Student: The target is the DUF1311 domain-containing protein from Synechococcus sp. HK01-R: MRQLLIVGALALVPQPAAAQPARIQCPGATTPQMRYCAAKSWEQSDAQLRQKVGKRLMEQWHEATKALCSYAYAPYKDGTIYPQMVVGCDDRLNRALLKEFRRRASP

The starting nanobody, numbered sequentially along its chain, is: QVQLQESGGGLVQAGGSLRLSCAVSGITVSDAIMYWYRQAPGKQRELVAIILTERIKYYADSAKGRFTISRDNTKNTVYLQMDNLKPEDTAVYYCNAFDDTGEYWGQGTQVTVSS

Tutor: The structures and binding effects described here may be plausible, but they are computed, not measured.

Student: The first design makes p.Arg55Lys, p.Tyr58Val and p.Phe98Met in the binder. In CDR2, Arg55 touches target Trp42 and His62, and Tyr58 meets target Lys77, Tyr82 and Pro83. In CDR3, Phe98 lies against target Ile24, Pro32, Gln33 and Tyr36. What happens?

Tutor: The calculation strongly disfavors it, and no reliable binding arrangement emerges. Losing two well-seated aromatic rings may be responsible, though the mutations cannot be separated.

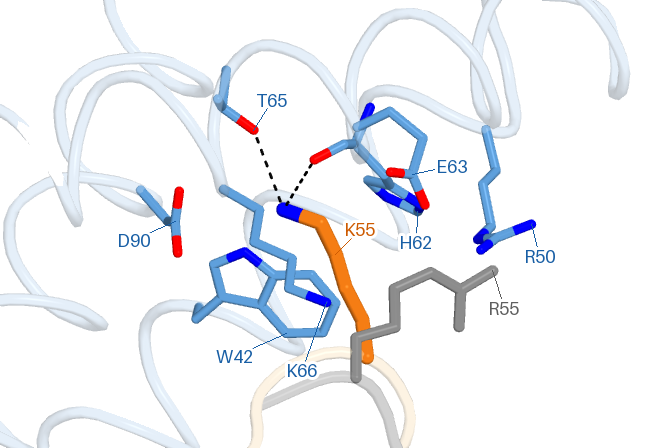
The p.Arg55Lys site, with the old side chain gray, the new one orange and target residues, including Trp42 and His62, blue. Dashes in these pictures mark polar contacts in a single prediction; the description keeps to bonds found in a majority of the models.

Student: What about p.Ile50Asn with p.Thr101Gln? Ile50 in CDR2 rests against target Arg35 and Pro83, while Thr101 in CDR3 has no consistent partner.

Tutor: This is expected to be a much weaker binder than the start. Its placement is uncertain, but a polar amide may suit the nonpolar contact at position 50 poorly.

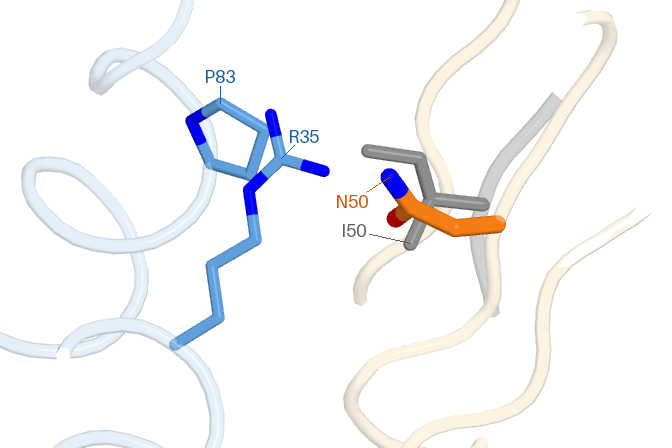
The p.Ile50Asn site beside target Arg35 and Pro83.

Student: Next come p.Ser30Asn, p.Arg55Thr and p.Gly102Tyr. Ser30 in CDR1 grazes target Lys40 and Glu43, Arg55 hydrogen-bonds to target His62, and Gly102 in CDR3 makes no lasting contact.

Tutor: Together they are predicted to weaken binding greatly, leaving no dependable complex. Threonine may be too short to replace arginine's contacts.

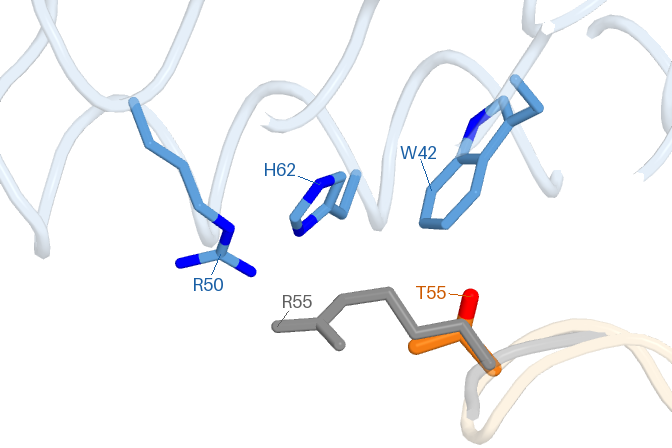
The p.Arg55Thr mutation overlaid on the earlier pose, near target Trp42, Arg50 and His62.

Student: And p.Ile56Phe, p.Tyr58Phe and p.Thr101Phe? Ile56 in CDR2 touches only target Val87, Tyr58 hydrogen-bonds to the target's Lys77 backbone, and Thr101 is unengaged.

Tutor: The calculation strongly favors this, and it becomes the working design. Phe56 spans target Trp42, Val86, Val87 and Asp90. Phe58 loses the hydrogen bond but adds target Val86, and Phe101 reaches target Arg23. Broader burial of nonpolar surface probably helps, though no single ring can take the credit.

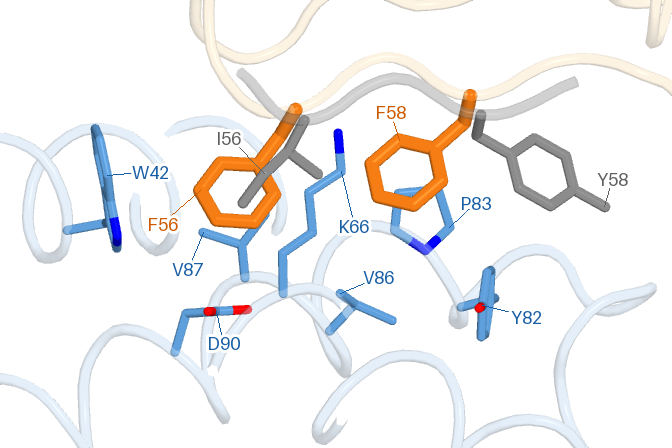
The p.Tyr58Phe and p.Ile56Phe sites with target Trp42, Tyr82, Pro83, Val86 and Val87.

Student: On that background, how do p.Asp31Asn, p.Ile33Leu and p.Gly102Glu fare? In CDR1, Asp31 forms a salt bridge with target Lys40, and Ile33 contacts target Arg35 and Tyr36. Gly102 has no partner.

Tutor: They are predicted to weaken binding. Asn31 has only a backbone hydrogen bond to target Lys40, Leu33 keeps the same neighbors, and Glu102 finds none. Binder Phe98 also loses target Ile24. The missing charge pair is a plausible cost.

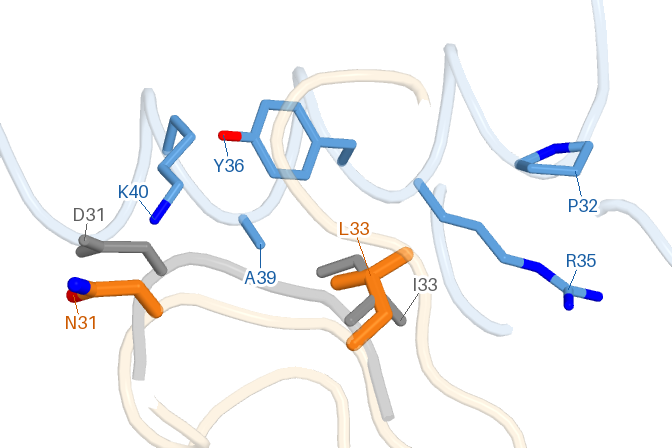
The p.Ile33Leu and p.Asp31Asn sites near target Arg35, Tyr36 and Lys40.

Student: Suppose those same CDR1 residues change through p.Asp31Ser and p.Ile33Arg, while p.Phe56Tyr alters the ring against target Trp42 and Val87.

Tutor: A much weaker binder is expected, with no trustworthy placement. Besides losing the salt bridge, it would put a positive charge near target Arg35, possibly causing repulsion.

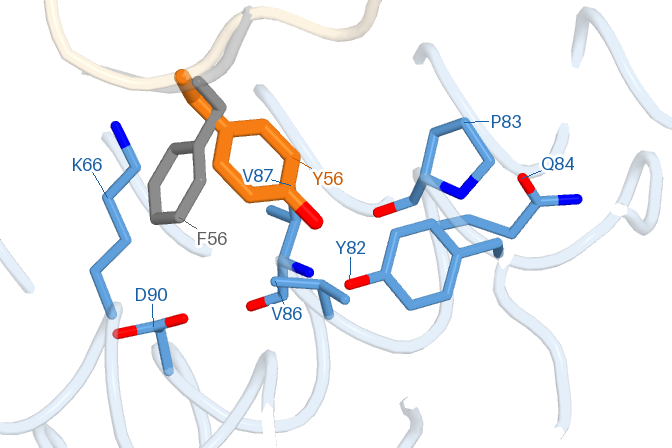
The p.Phe56Tyr mutation overlaid on the earlier pose, near target Val86, Val87 and Asp90.

Student: Another design has p.Tyr35Arg, p.Phe58Leu and p.Asp100Gln. Binder Tyr35 hydrogen-bonds to target Arg35, and Phe58 covers target Tyr82, Pro83 and Val86. Asp100 in CDR3 pairs with target Arg23 and contacts target Ile24 and Tyr36.

Tutor: It is heavily disfavored by the calculation, and its contacts cannot be assigned reliably. Setting arginine against arginine while removing aromatic surface seems a likely problem.

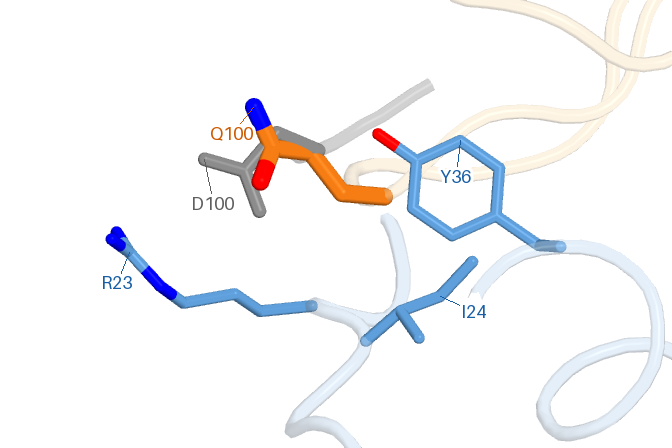
The p.Asp100Gln site with target Arg23, Ile24 and Tyr36.

Student: What if p.Phe58Leu comes with p.Arg55Glu and p.Asp100Ala instead? Arg55 now forms a salt bridge with target Glu59 but sits near the like-charged target Arg50.

Tutor: That combination is predicted to weaken binding. Glu55 gains salt bridges to target Arg50 and Lys66, but Leu58 retains only target Pro83, and binder positions 31 and 100 lose their salt bridges. Those losses apparently outweigh the new charge pairs.

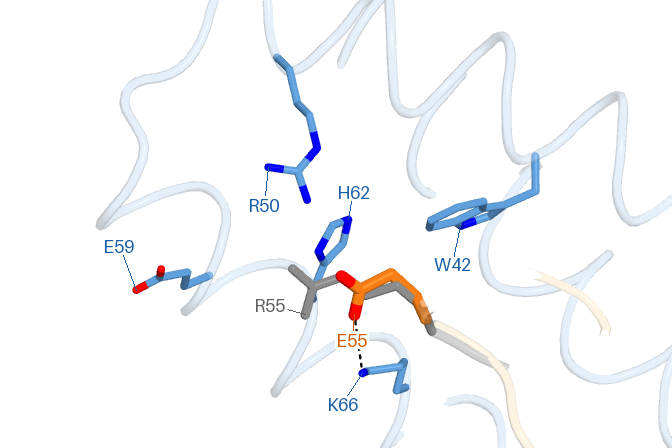
The p.Arg55Glu site among target Arg50, Glu59, His62 and Lys66.

Student: Consider p.Ile33Val and p.Asp100Thr. Both old residues touch target Tyr36, with Ile33 also against target Arg35 and Asp100 paired with target Arg23.

Tutor: This is expected to be a stronger binder and becomes the working design. Both new residues keep target Tyr36, and Thr100 makes a backbone-to-backbone hydrogen bond with target Ile24. The arginine contacts disappear, so the contacts alone do not explain the gain.

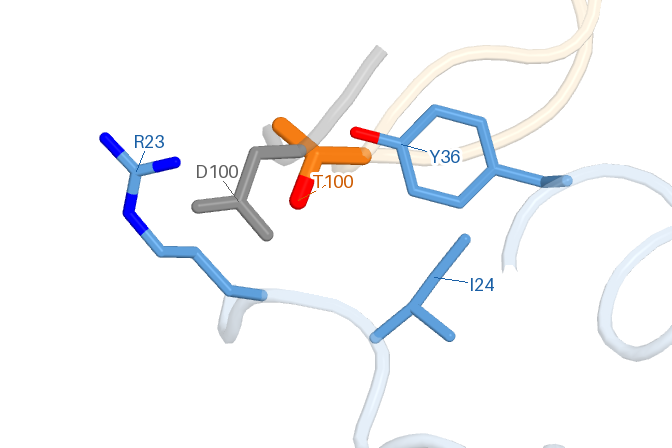
The p.Asp100Thr site beside target Arg23, Ile24 and Tyr36.

Student: How about p.Leu52Lys, p.Phe56Trp and p.Phe101Ile? Leu52 in CDR2 meets target Arg35 and Pro83, Phe56 covers the patch around target Val87, and Phe101 touches target Pro21 and Arg23.

Tutor: Binding is predicted to weaken sharply, with no convincing complex. Lysine may be repelled by target Arg35, and tryptophan may be too bulky for its site.

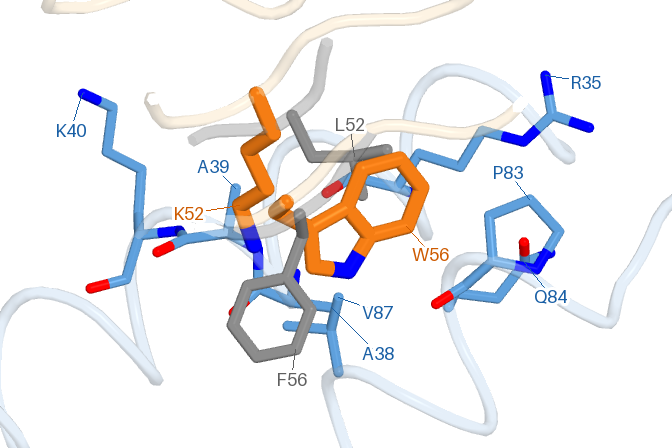
The p.Phe56Trp and p.Leu52Lys mutations overlaid on the earlier pose, near target Arg35, Pro83 and Val87.

Student: Then take p.Phe56Leu, p.Phe58Tyr and p.Phe101Leu. Phe56 and Phe58 share target Val86, while Phe101 lies by target Pro21 and Arg23.

Tutor: The calculation disfavors this by a wide margin. Neither Leu56 nor Tyr58 reaches target Val86, Leu56 also loses target Asp90, and Leu101 loses target Pro21. The leucines probably cover too little surface.

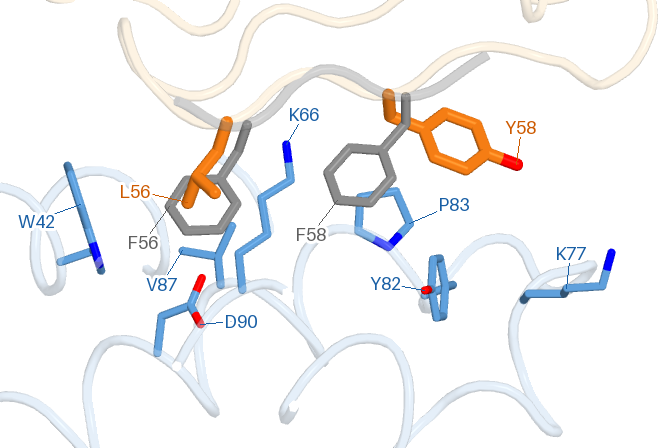
The p.Phe56Leu and p.Phe58Tyr sites with target Trp42, Tyr82, Pro83 and Val87.

Student: What do p.Arg55Lys and p.Phe98Leu do? Arg55 contacts target Trp42, His62 and Lys66, and Phe98 sits among target Ile24, Pro32, Gln33 and Tyr36.

Tutor: They are expected to give a weaker binder. Lys55 gains a salt bridge to target Asp90 and a hydrogen bond to target Thr65, but Leu98 loses target Ile24 and Gln33. That suggests the ring's reach matters more than the added polar contacts.

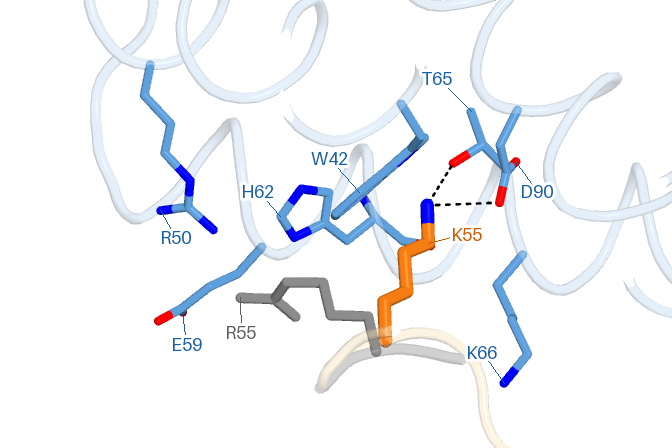
The p.Arg55Lys site with target Trp42, His62, Thr65 and Asp90.

Student: And p.Ser30Asn, p.Ile50Val and p.Thr100Phe? Ser30 skims target Lys40 and Glu43, Ile50 now only brushes target Arg35 and Pro83, and Thr100 meets target Ile24 and Tyr36.

Tutor: The calculation disfavors them. Phe100 adds target Arg23 and Asn30 makes a backbone hydrogen bond with target Lys40, but Val50 loses touch and binder Asp31 loses its salt bridge, which may be the greater cost.

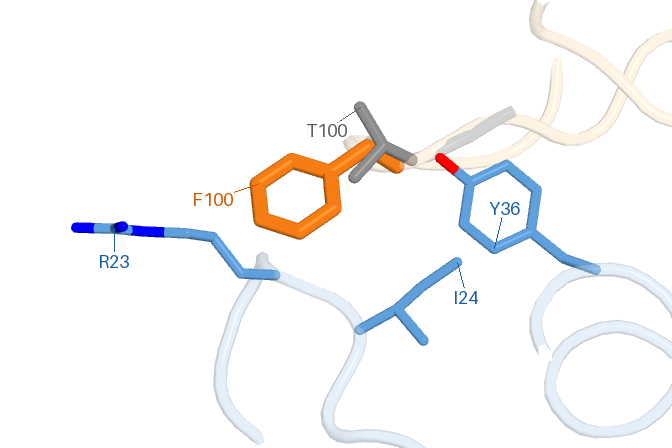
The p.Thr100Phe site near target Arg23, Ile24 and Tyr36.

Student: Position 50 changes again in p.Ile50Tyr, alongside p.Thr53Val. Thr53 in CDR2 rests against target Ala39, Trp42 and Glu43.

Tutor: This pair is predicted to weaken binding greatly. Tyr50 settles against target Arg35 and Pro83, but Val53 loses target Ala39 and binder Phe58 loses target Val86. The larger ring may shift CDR2, although new contacts elsewhere leave the cause unclear.

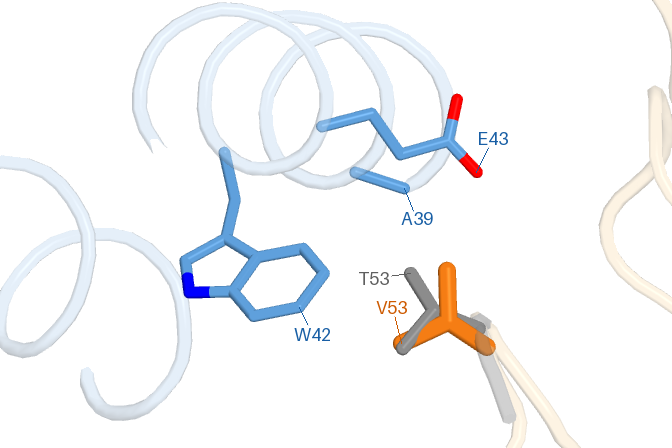
The p.Thr53Val site beside target Ala39, Trp42 and Glu43.

Student: What of p.Ile50Leu, p.Arg55Pro and p.Phe56Tyr? Ile50 is lightly engaged, Arg55 hydrogen-bonds to target His62, and Phe56 touches target Trp42, Val86, Val87 and Asp90.

Tutor: A weaker binder is expected. Leu50 stays marginal, Pro55 loses target His62, and Tyr56 hydrogen-bonds to target Trp42 and Asp90 but leaves target Val86. The salt bridge from binder Asp31 also goes. The new bonds seemingly cannot repay these losses.

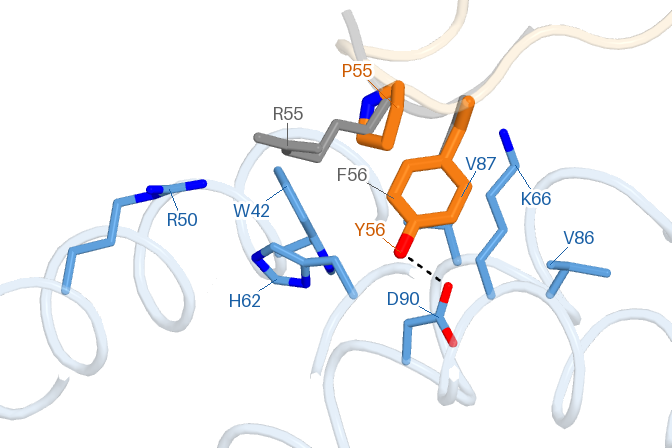
The p.Phe56Tyr and p.Arg55Pro sites with target Trp42, His62, Val86 and Asp90.

Student: Now take p.Val33Leu, p.Phe56Val and p.Phe58His. Val33 touches target Tyr36, and the two rings cover target Trp42, Tyr82, Pro83, Val86 and Val87.

Tutor: These are strongly disfavored by the calculation, which finds no settled way to bind. A small valine and a more polar histidine probably match that hydrophobic surface poorly.

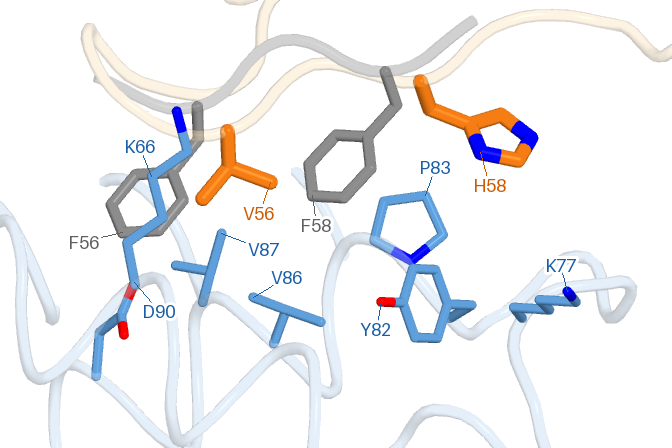
The p.Phe56Val and p.Phe58His sites near target Tyr82, Pro83, Val86 and Val87.

Student: How do p.Leu52Ile, p.Arg55Leu and p.Phe56Leu compare? Leu52 contacts target Arg35 and Pro83, while Arg55 and Phe56 both lean on target Trp42.

Tutor: They are predicted to weaken binding. Ile52 trades its partners for target Ala39, Leu55 loses the hydrogen bond to target His62, and Leu56 again misses target Val86 and Asp90. Binder Thr53 loses contacts too, suggesting a looser CDR2 fit.

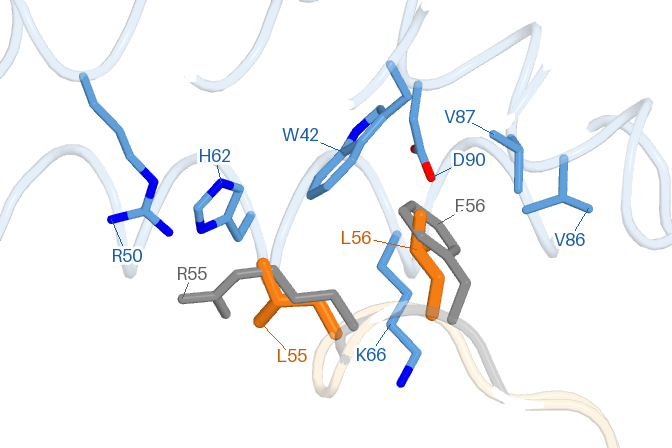
The p.Arg55Leu and p.Phe56Leu sites with target Trp42, His62, Val86 and Val87.

Student: What about p.Glu54Asp, p.Phe58Tyr and p.Asp99Gly? Glu54 in CDR2 has no regular partner, Phe58 covers target Tyr82, Pro83 and Val86, and Asp99 in CDR3 grazes target Ile24 and Tyr36.

Tutor: The calculation favors this, making it the working design. Asp54 and Gly99 gain no contacts, and Tyr58 loses target Val86. Elsewhere, binder framework Arg71 forms a salt bridge with target Glu43, binder Val33 reaches target Arg35, and binder Thr100 shifts its packing from target Tyr36 to Arg23. The benefit may be indirect, perhaps through glycine letting CDR3 resettle.

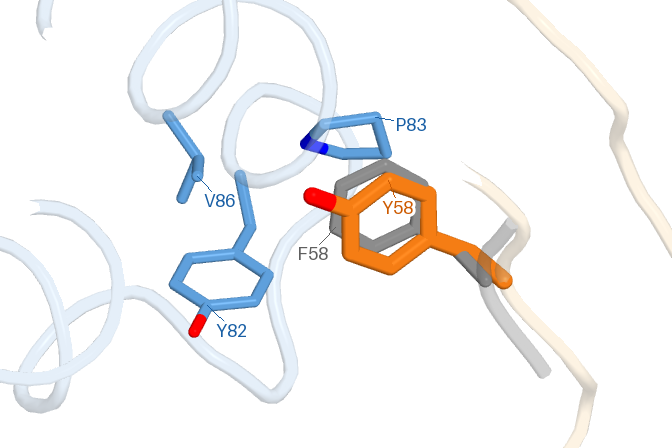
The p.Phe58Tyr site beside target Tyr82, Pro83 and Val86.

Student: Which design is best overall?

Tutor: That one, which is expected to be a much stronger binder than the start and has a confidently modelled interface. It carries p.Ile33Val, p.Glu54Asp, p.Ile56Phe, p.Asp99Gly, p.Asp100Thr and p.Thr101Phe, with position 58 back to tyrosine.

Its sequence is: QVQLQESGGGLVQAGGSLRLSCAVSGITVSDAVMYWYRQAPGKQRELVAIILTDRFKYYADSAKGRFTISRDNTKNTVYLQMDNLKPEDTAVYYCNAFGTFGEYWGQGTQVTVSS

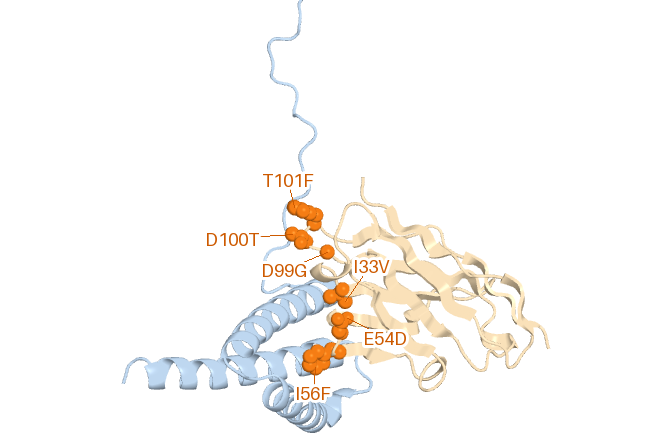
The final complex, with the target pale blue, the binder pale orange and side chains that differ from the start as orange spheres.

Student: So what does this target want from a binder?

Tutor: The predictions favor aromatic coverage, though every mutation is judged in combination with others. Binder Phe56 suits target Trp42, Val86 and Val87, and either phenylalanine or tyrosine at 58 suits target Tyr82 and Pro83. In CDR3, Phe98 fits among target Ile24, Pro32, Gln33 and Tyr36, and Phe101 lies against target Pro21 and Arg23.

Around those rings, they favor binder Asp31 paired with target Lys40, binder Tyr35 and Leu52 against target Arg35, and binder Arg55 along target Trp42 and His62. Compact side chains fit at binder positions 33, 53 and 100. They disfavor designs that shrink the rings, replace Phe56 or Ile50, bring positive charge near target Arg35, or gain polar contacts at the expense of hydrophobic packing.